Reading a nanobody interface one swap at a time

The target is a putative tail protein from a viral metagenome.

Target sequence: MNFSKYINLLYKNLGRDFNGVDCFGLLYLIFREERNIVLPDYTELKYSKEWYKHQENHIINNINDSWIRVSKPYKTYDAIIFYNFGRVSSFIANHIGMYIGDNKFIHIMENTTSRVNNLDSYWVSKLYGTIRYKEVS

Starting nanobody, numbered straight along the chain: QVQLVESGGGLVQPGRSLRLSCAASGYTFSDDALAWYRQAPGKQRELVASIAPLGNTDYADSVKGRFTISRDNGKNTVYLQMNSLKPEDTAVYYCNVPLLRYWGQGTQVTVSS

Folding the sequences together gives this model.
Amino acid sequence: MNFSKYINLLYKNLGRDFNGVDCFGLLYLIFREERNIVLPDYTELKYSKEWYKHQENHIINNINDSWIRVSKPYKTYDAIIFYNFGRVSSFIANHIGMYIGDNKFIHIMENTTSRVNNLDSYWVSKLYGTIRYKEVS
Amino acid sequence: QVQLVESGGGLVQPGRSLRLSCAASGYTFSDDALAWYRQAPGKQRELVASIAPLGNTDYADSVKGRFTISRDNGKNTVYLQMNSLKPEDTAVYYCNVPLLRYWGQGTQVTVSS
């Protein structure tokens, strides 16, 4: 599987297509394009820069009903969720990427473009959990 | 078939210590953040402590310096050492694997003079 067309996409709040994606939007786009699956998406009007102060977890809300928690070994399309990313100092799941094999994941951060990183000790230190979409047949 | 079982709670006097344990079956903790939450009567469940897969910890301000979260992946167990207990710590304590929609029964901690 080649993910090169999903690299260097622009960040766009609430973006869900090739014109721009946010962190969940990148997973949404890849699932739609590669798997013909439209992920459940409850993000409209729930996204705010202060959502963590109101103890809302918009990433979790989008994925709780459709996903199962998994342990290693990970599979391509597993969602990798991180906490306290950026300058947040609480236990809040606030970033999500997708496992793409070979200990690598694809993701996008605000004010950047989508990219691939190794799931190294830096990223593992922020690992909230890994989940797999329920259509595992 | 996933089962989380909290234990180690009890009735203690202020200033005393308790150690809570949480064992899992049907699930392996190894690559996950783990957390302890507590819920006092009439209040929302609140985060007490969290521990990252590689051991980094974080704590609610109300318990910093008194509580210590730890994990033993070989025993598939997470612990909460609670020192210098206060009446305000009275609650049912739950361990949690983030992103599991399952909560155990919890273990009651009561701190009274």

Every structure and every outcome here is computed: a model's interface score judged the binding effects, and nothing was measured in a laboratory.

Problem: The starting nanobody is the first parent sequence, the one each new mutant is compared with. Position 52 lies in CDR2, the second binding loop. What happens with a single swap, A to G at position 52?

Solution: The modelled interface improves, and this mutant becomes the parent sequence. A52 rests on the target's S125, while G52 only comes near the target's Y83. The gains are in its neighbours: A33 forms a backbone-to-backbone hydrogen bond with target Y128, L54 reaches S125, and N56 hydrogen-bonds to Y83. P98 loses its contact with target F91. Glycine is smaller than alanine, so it may let the surrounding loops settle closer.

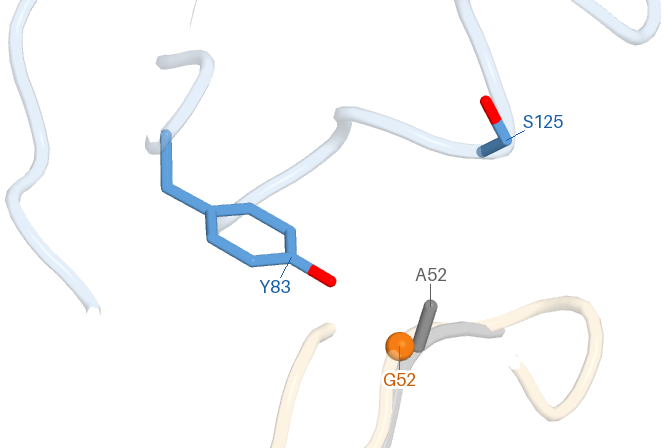
A to G at position 52, with target residues Y83 and S125; the old side chain is gray, the new one orange and the target's residues blue. In every panel, a dashed line is a polar contact in that particular model; the discussion ignores those that don't recur across predictions.

Problem: Position 98 is in CDR3, the third binding loop, and holds a proline. How does the new parent sequence respond to P to Y at position 98?

Solution: This mutant is predicted to bind worse, so the parent sequence stays. P98 sits against the target's Y128; Y98 leans on the target's R69 instead, and neighbouring L99 loses its contact with target I131. Tyrosine is much larger than proline, and its bulk probably disturbs the packing here.

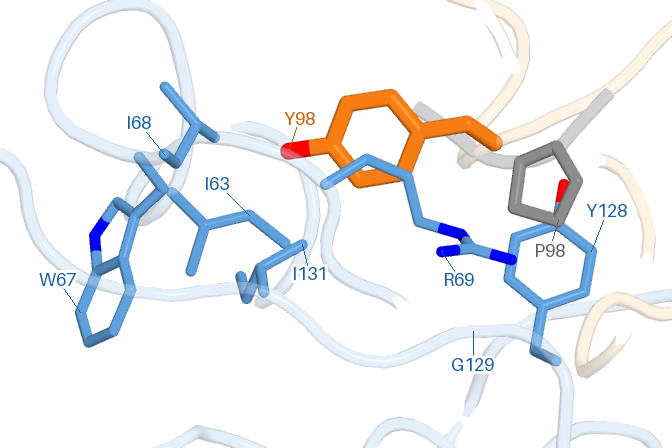
P to Y at position 98, shown with target residues R69, Y128, G129 and I131.

Problem: The next mutant carries two swaps, D to T at position 32 in CDR1, the first binding loop, and P to L at position 98. What does the pair do?

Solution: Computed binding goes down sharply, and the parent sequence is kept. D32 packs against target R69 and forms a salt bridge with it; T32 has only slight contact there. L98 still touches target Y128 and adds G129, while D31 loses its packing on target K72. Threonine has no charge to pair with R69, which likely contributes, but two swaps made together cannot be told apart.

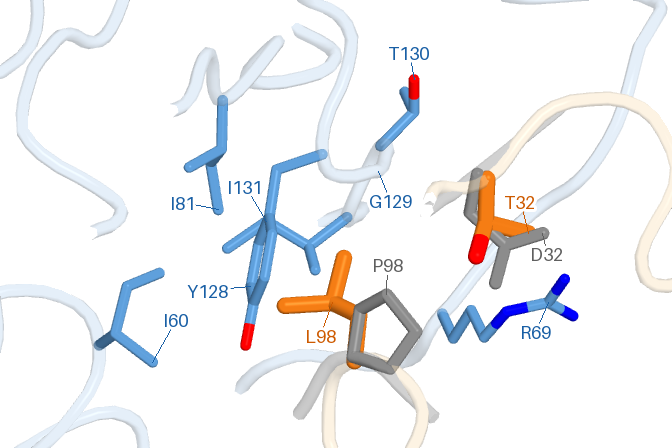
D to T at position 32 and P to L at position 98, near target residues R69, Y128 and G129.

Problem: Suppose position 98 takes a long, positively charged side chain, P to R, with nothing else altered. Where does that leave the interface?

Solution: It deteriorates badly in the model, and the parent sequence stands. P98 packs on target Y128, but the model cannot place R98 with any confidence, so there are no new contacts to read. One plausible reason is charge: the target's own R69 is close by, and two positive groups repel.

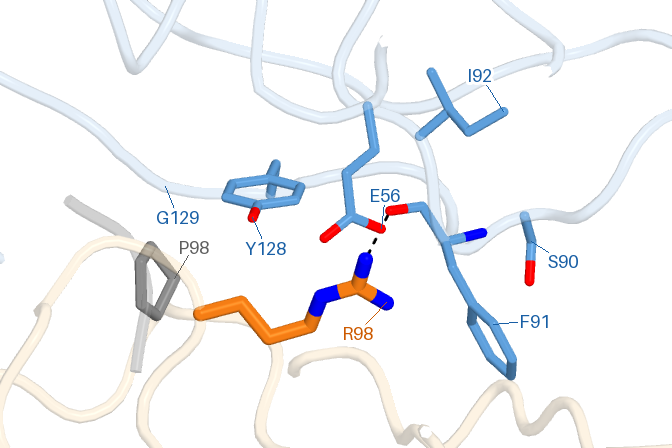
P to R at position 98, with target residues F91, Y128 and G129 among those drawn.

Problem: Now two loops change at once, with D to W at position 31 in CDR1 and P to V at position 53 in CDR2. How does this mutant compare?

Solution: It is predicted to bind better and becomes the parent sequence. D31 packs on target K72, and its side chain hydrogen-bonds to that residue's backbone. W31 gives up the hydrogen bond but lies across both K72 and L127. At position 53, proline touches target L127, and valine touches L127 and V124. The added nonpolar surface may account for the gain, though the pair doesn't show which swap matters more.

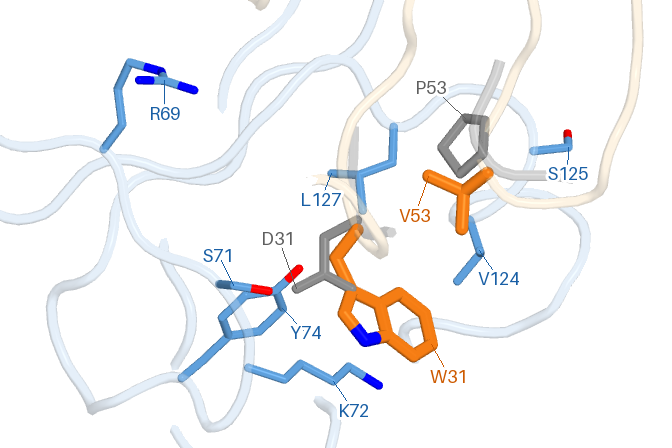
D to W at position 31 and P to V at position 53, with target residues K72, V124 and L127.

Problem: The parent sequence now has W31 and V53. What if position 31 goes back, W to D, while position 98 changes from P to V?

Solution: Computed binding goes down, and W31 and P98 stay. D31 recovers its side-chain hydrogen bond to the backbone of target K72 but loses the packing on K72 and L127. P98 has a backbone hydrogen bond to target R69 and packs on Y128; V98 keeps only a light touch on Y128. Elsewhere, Y27 and D32 gain polar contacts with R69, while Y27 lets go of target V70 and V97 lets go of R69. The lost packing may outweigh those gains, but the swaps' shares remain unknown.

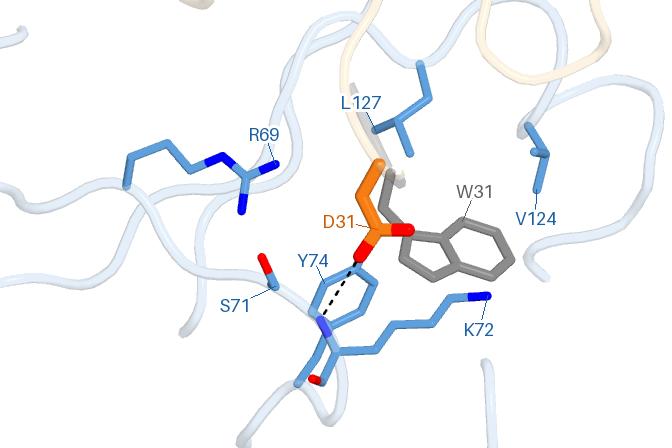
W to D at position 31, beside target residues S71, K72 and L127.

Problem: Consider D to I at position 32 together with N to Y at position 56, in CDR2. Does the interface tolerate them?

Solution: The modelled interface deteriorates severely, and the parent sequence is unchanged. In this parent D32 is only lightly in contact with the target, near R69. N56 is busier, hydrogen-bonding to target Y83 and, through its side chain, to the backbone of S125. Neither new residue gets a reliable placement. Isoleucine is uncharged and cannot pair with R69, a likely part of the problem, but the share owed to N56Y is unclear.

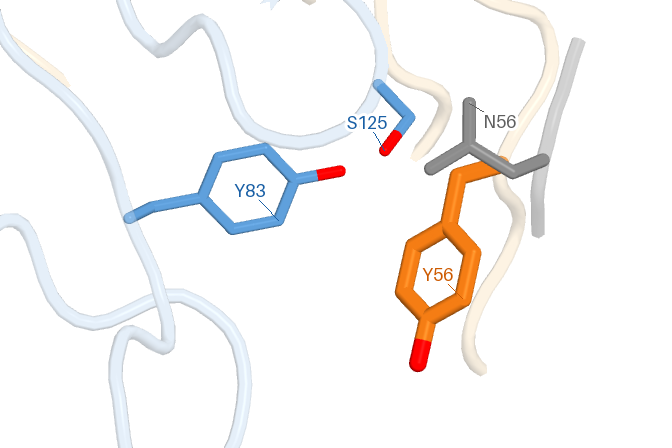
N to Y at position 56, laid onto the earlier design's pose, with target residues Y83 and S125.

Problem: Position 50 opens CDR2 with a small serine. What follows from S to Y at position 50 combined with P to L at position 98?

Solution: The mutant is predicted to bind much worse, so the parent sequence remains. S50 packs on target F91, and P98 contributes its backbone hydrogen bond to R69 and its contact with Y128. With both swaps in place, the model settles on no dependable arrangement. Tyrosine is far larger than serine and may not fit against F91, though L98 could be equally to blame.

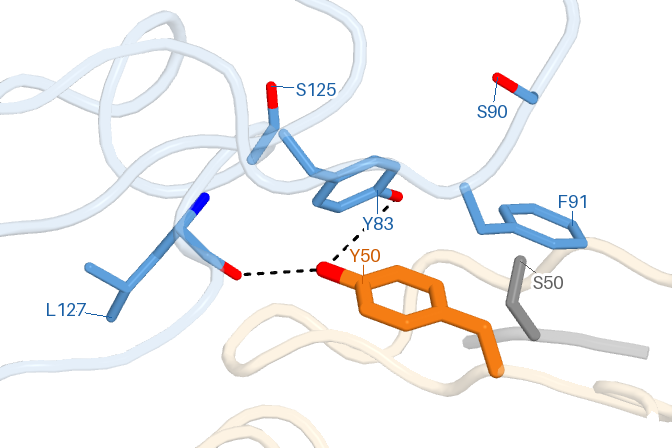
S to Y at position 50, with target residues Y83, F91 and S125 among those drawn.

Problem: Two modest-looking swaps come next, A to S at position 33 in CDR1 and L to F at position 99 in CDR3. How much do they shift the prediction?

Solution: A great deal, and downward: computed binding falls far below that of the parent sequence, which is kept. A33 packs on target Y83 and F91 and shares a backbone-to-backbone hydrogen bond with Y128. L99 packs on R69, I81, Y128 and I131. The model finds no trustworthy position for either replacement. Serine brings a polar group to a spot facing aromatic rings, which may hurt, but the pair leaves the cause open.

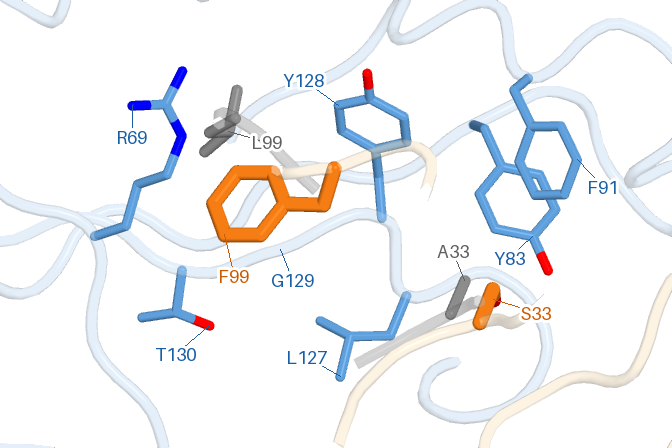
A to S at position 33 and L to F at position 99, with target residues R69, Y83, F91 and Y128.

Problem: Two more CDR1 positions are altered together, Y to T at position 27 and S to D at position 30. Which way does the prediction move?

Solution: The modelled interface improves, and the mutant is the new parent sequence. Y27 packs on target R69 and V70 and hydrogen-bonds to the backbone of V70; T27 instead hydrogen-bonds to R69. S30 is only near target S71, and D30 makes no steady contact at all. Around them, T28 gains a backbone hydrogen bond to R69, D32 regains its salt bridge with R69, and L100 packs on it. The smaller threonine may leave more room around R69, but what D30 adds is not visible in the contacts.

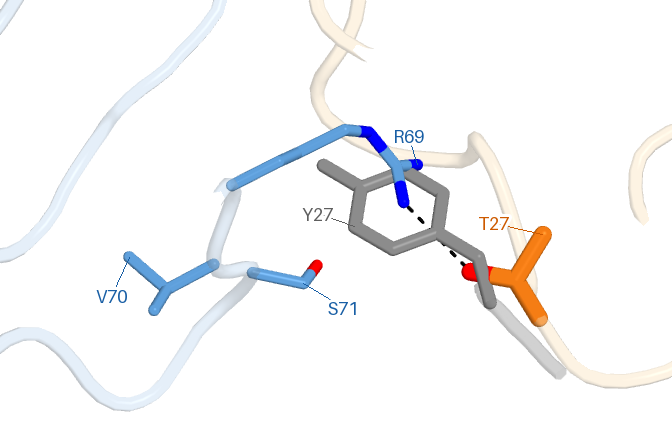
Y to T at position 27, shown with target residues R69, V70 and S71.

Problem: What if two neighbours in CDR1 both become aromatic, D to Y at position 32 and A to F at position 33?

Solution: This mutant is predicted to bind much worse, and the parent sequence holds. D32 has its salt bridge with target R69, while A33 sits against Y83 and F91 and pairs through its backbone with Y128. Neither aromatic replacement is placed with confidence. Tyrosine carries no negative charge to offer R69, a probable factor, though the effect of F33 cannot be separated out.

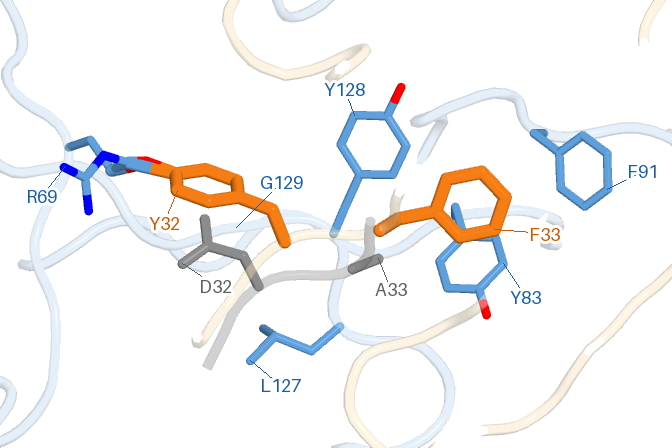
D to Y at position 32 and A to F at position 33, near target residues R69, Y83, F91 and Y128.

Problem: Take position 32 by itself, D to T. Is that one swap enough to change the result?

Solution: Yes: the modelled interface deteriorates drastically, and D32 stays in the parent sequence. The salt bridge to target R69 is the contact at stake, and T32 has no confident placement to replace it. Here nothing else varies, so the loss belongs to this swap. The likeliest reason is that threonine, being neutral, cannot balance the arginine's charge.

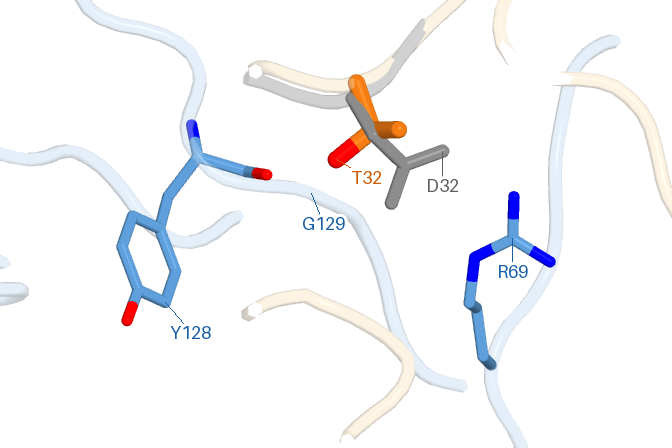
D to T at position 32, laid onto the earlier design's pose, with target residues R69, Y128 and G129.

Problem: T to V at position 27 and A to I at position 33 both introduce greasy, branched side chains. What does the model make of them?

Solution: Computed binding goes down, and the parent sequence is retained. T27 hydrogen-bonds to target R69; V27 merely comes close to it. I33 keeps the packing on Y83 and F91 and the backbone pairing with Y128, and even adds packing on Y128. Valine's side chain cannot form hydrogen bonds, which may explain the drop, but a cost from the bulkier I33 can't be excluded.

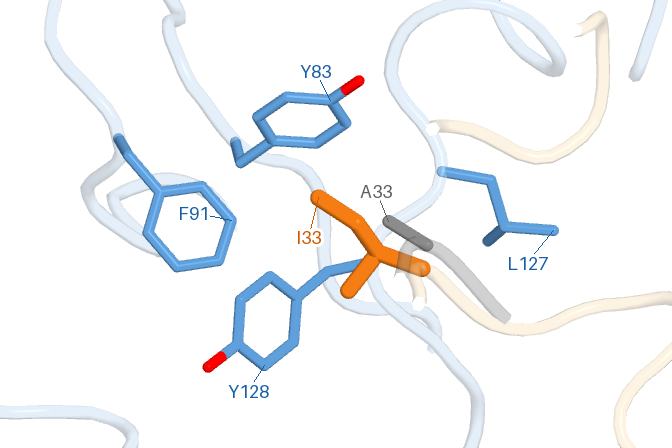
A to I at position 33, with target residues Y83, F91, L127 and Y128.

Problem: Next, CDR3 takes adjacent swaps, P to S at position 98 and L to F at position 99. Does the larger ring at 99 make up for the change beside it?

Solution: Not in the prediction: the mutant is expected to bind worse, and the parent sequence stays. S98 gains a backbone hydrogen bond to target Y128 and still packs on it, but loses F91. F99 keeps all of L99's contacts and adds the target's I60 and I63. More contact alongside a poorer prediction is a puzzle that the contacts don't resolve.

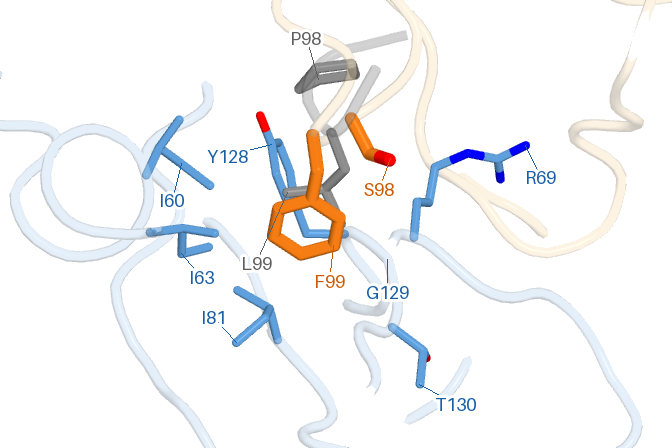
P to S at position 98 and L to F at position 99, with target residues I60, I63, R69 and Y128.

Problem: Position 31 is revisited with W to D, this time alongside P to I at position 98. How does this mutant fare?

Solution: It is predicted to bind worse than the parent sequence, which is kept. W31 packs on target K72 and L127; D31 stays on K72, with a side-chain hydrogen bond to its backbone, but leaves L127. P98 touches F91 and Y128, whereas I98 touches only Y128. Reduced nonpolar contact is a reasonable suspect, with the two swaps still entangled.

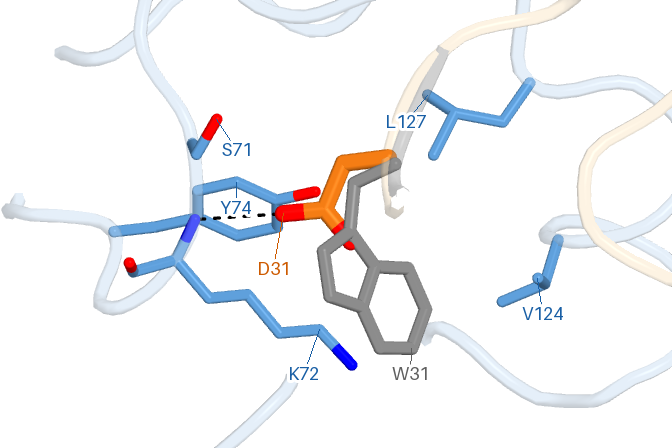
W to D at position 31, paired with P to I at position 98, near target residues K72, V124 and L127.

Problem: So what does W to D at position 31 do on its own, in that same parent sequence?

Solution: Computed binding is about the same, and the parent sequence is left as it is. D31 packs on target S71 and hydrogen-bonds through its side chain to the backbone of K72, in place of W31's packing on K72 and L127; L99 loses I131. The polar contact may roughly offset the lost greasy one. The comparison also suggests that the previous mutant's loss came mostly from I98, or from the two swaps acting together.

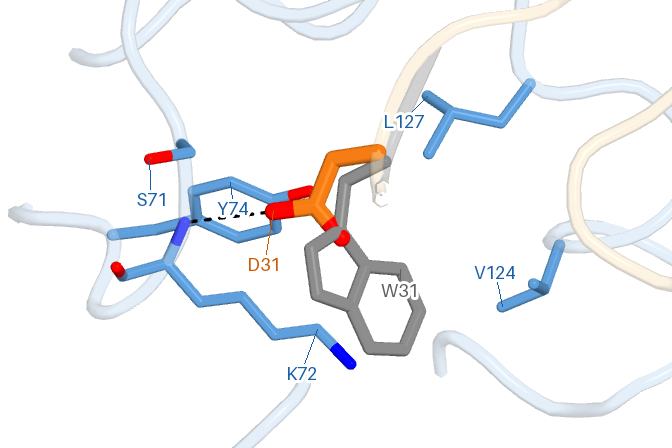
W to D at position 31 as a single swap, with target residues S71, K72 and L127.

The best design overall is therefore the parent sequence that carries T27, D30, W31, G52 and V53. Its computed binding is far better than the starting nanobody's, and its modelled interface is a confident one.

Best design: QVQLVESGGGLVQPGRSLRLSCAASGTTFDWDALAWYRQAPGKQRELVASIGVLGNTDYADSVKGRFTISRDNGKNTVYLQMNSLKPEDTAVYYCNVPLLRYWGQGTQVTVSS

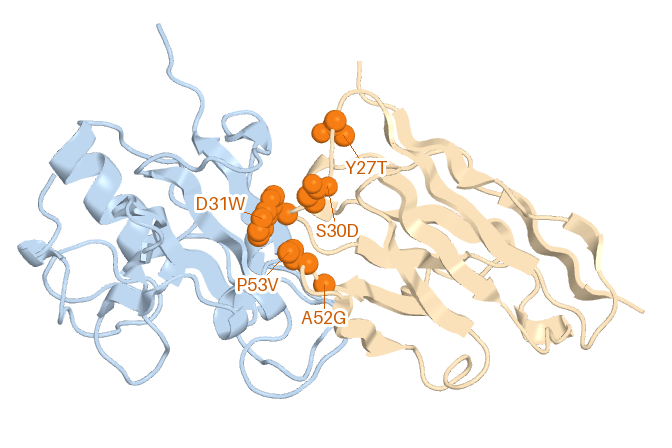
The whole complex, with the target in pale blue, the binder in pale orange and the side chains that differ from the start as orange spheres.

What does this target want from a binder? Above all, the predictions favor a negative charge facing the target's R69. The binder's D32 supplies it, and every mutant without it is predicted to bind much worse, including the one where D to T is the only swap. T27 adds a hydrogen bond to R69, although its arrival coincided with D30's.

Next comes a compact, nonpolar centre against the target's F91, Y83 and Y128. Proline is favored at position 98: Y and R fail there as single swaps, and L, V, S and I all appear in mutants that score worse. Alanine at 33 and leucine at 99 also look well suited, as does a small serine at 50, but their replacements were only tried in pairs, so that advice is softer.

At the CDR2 edge, glycine at 52 helps by itself. Valine at 53 offers greasy contact to the target's V124 and L127, though its gain is shared with W31. N56 is worth keeping for its hydrogen bonds to Y83 and the backbone of S125, with the caution that its one replacement came with the loss of D32. Position 31 is flexible, since tryptophan and aspartate come out about even in the best design.

The things to avoid, then, are losing the charge at 32, placing a positive or bulky side chain at 98, and assuming that more contacts always mean a better prediction.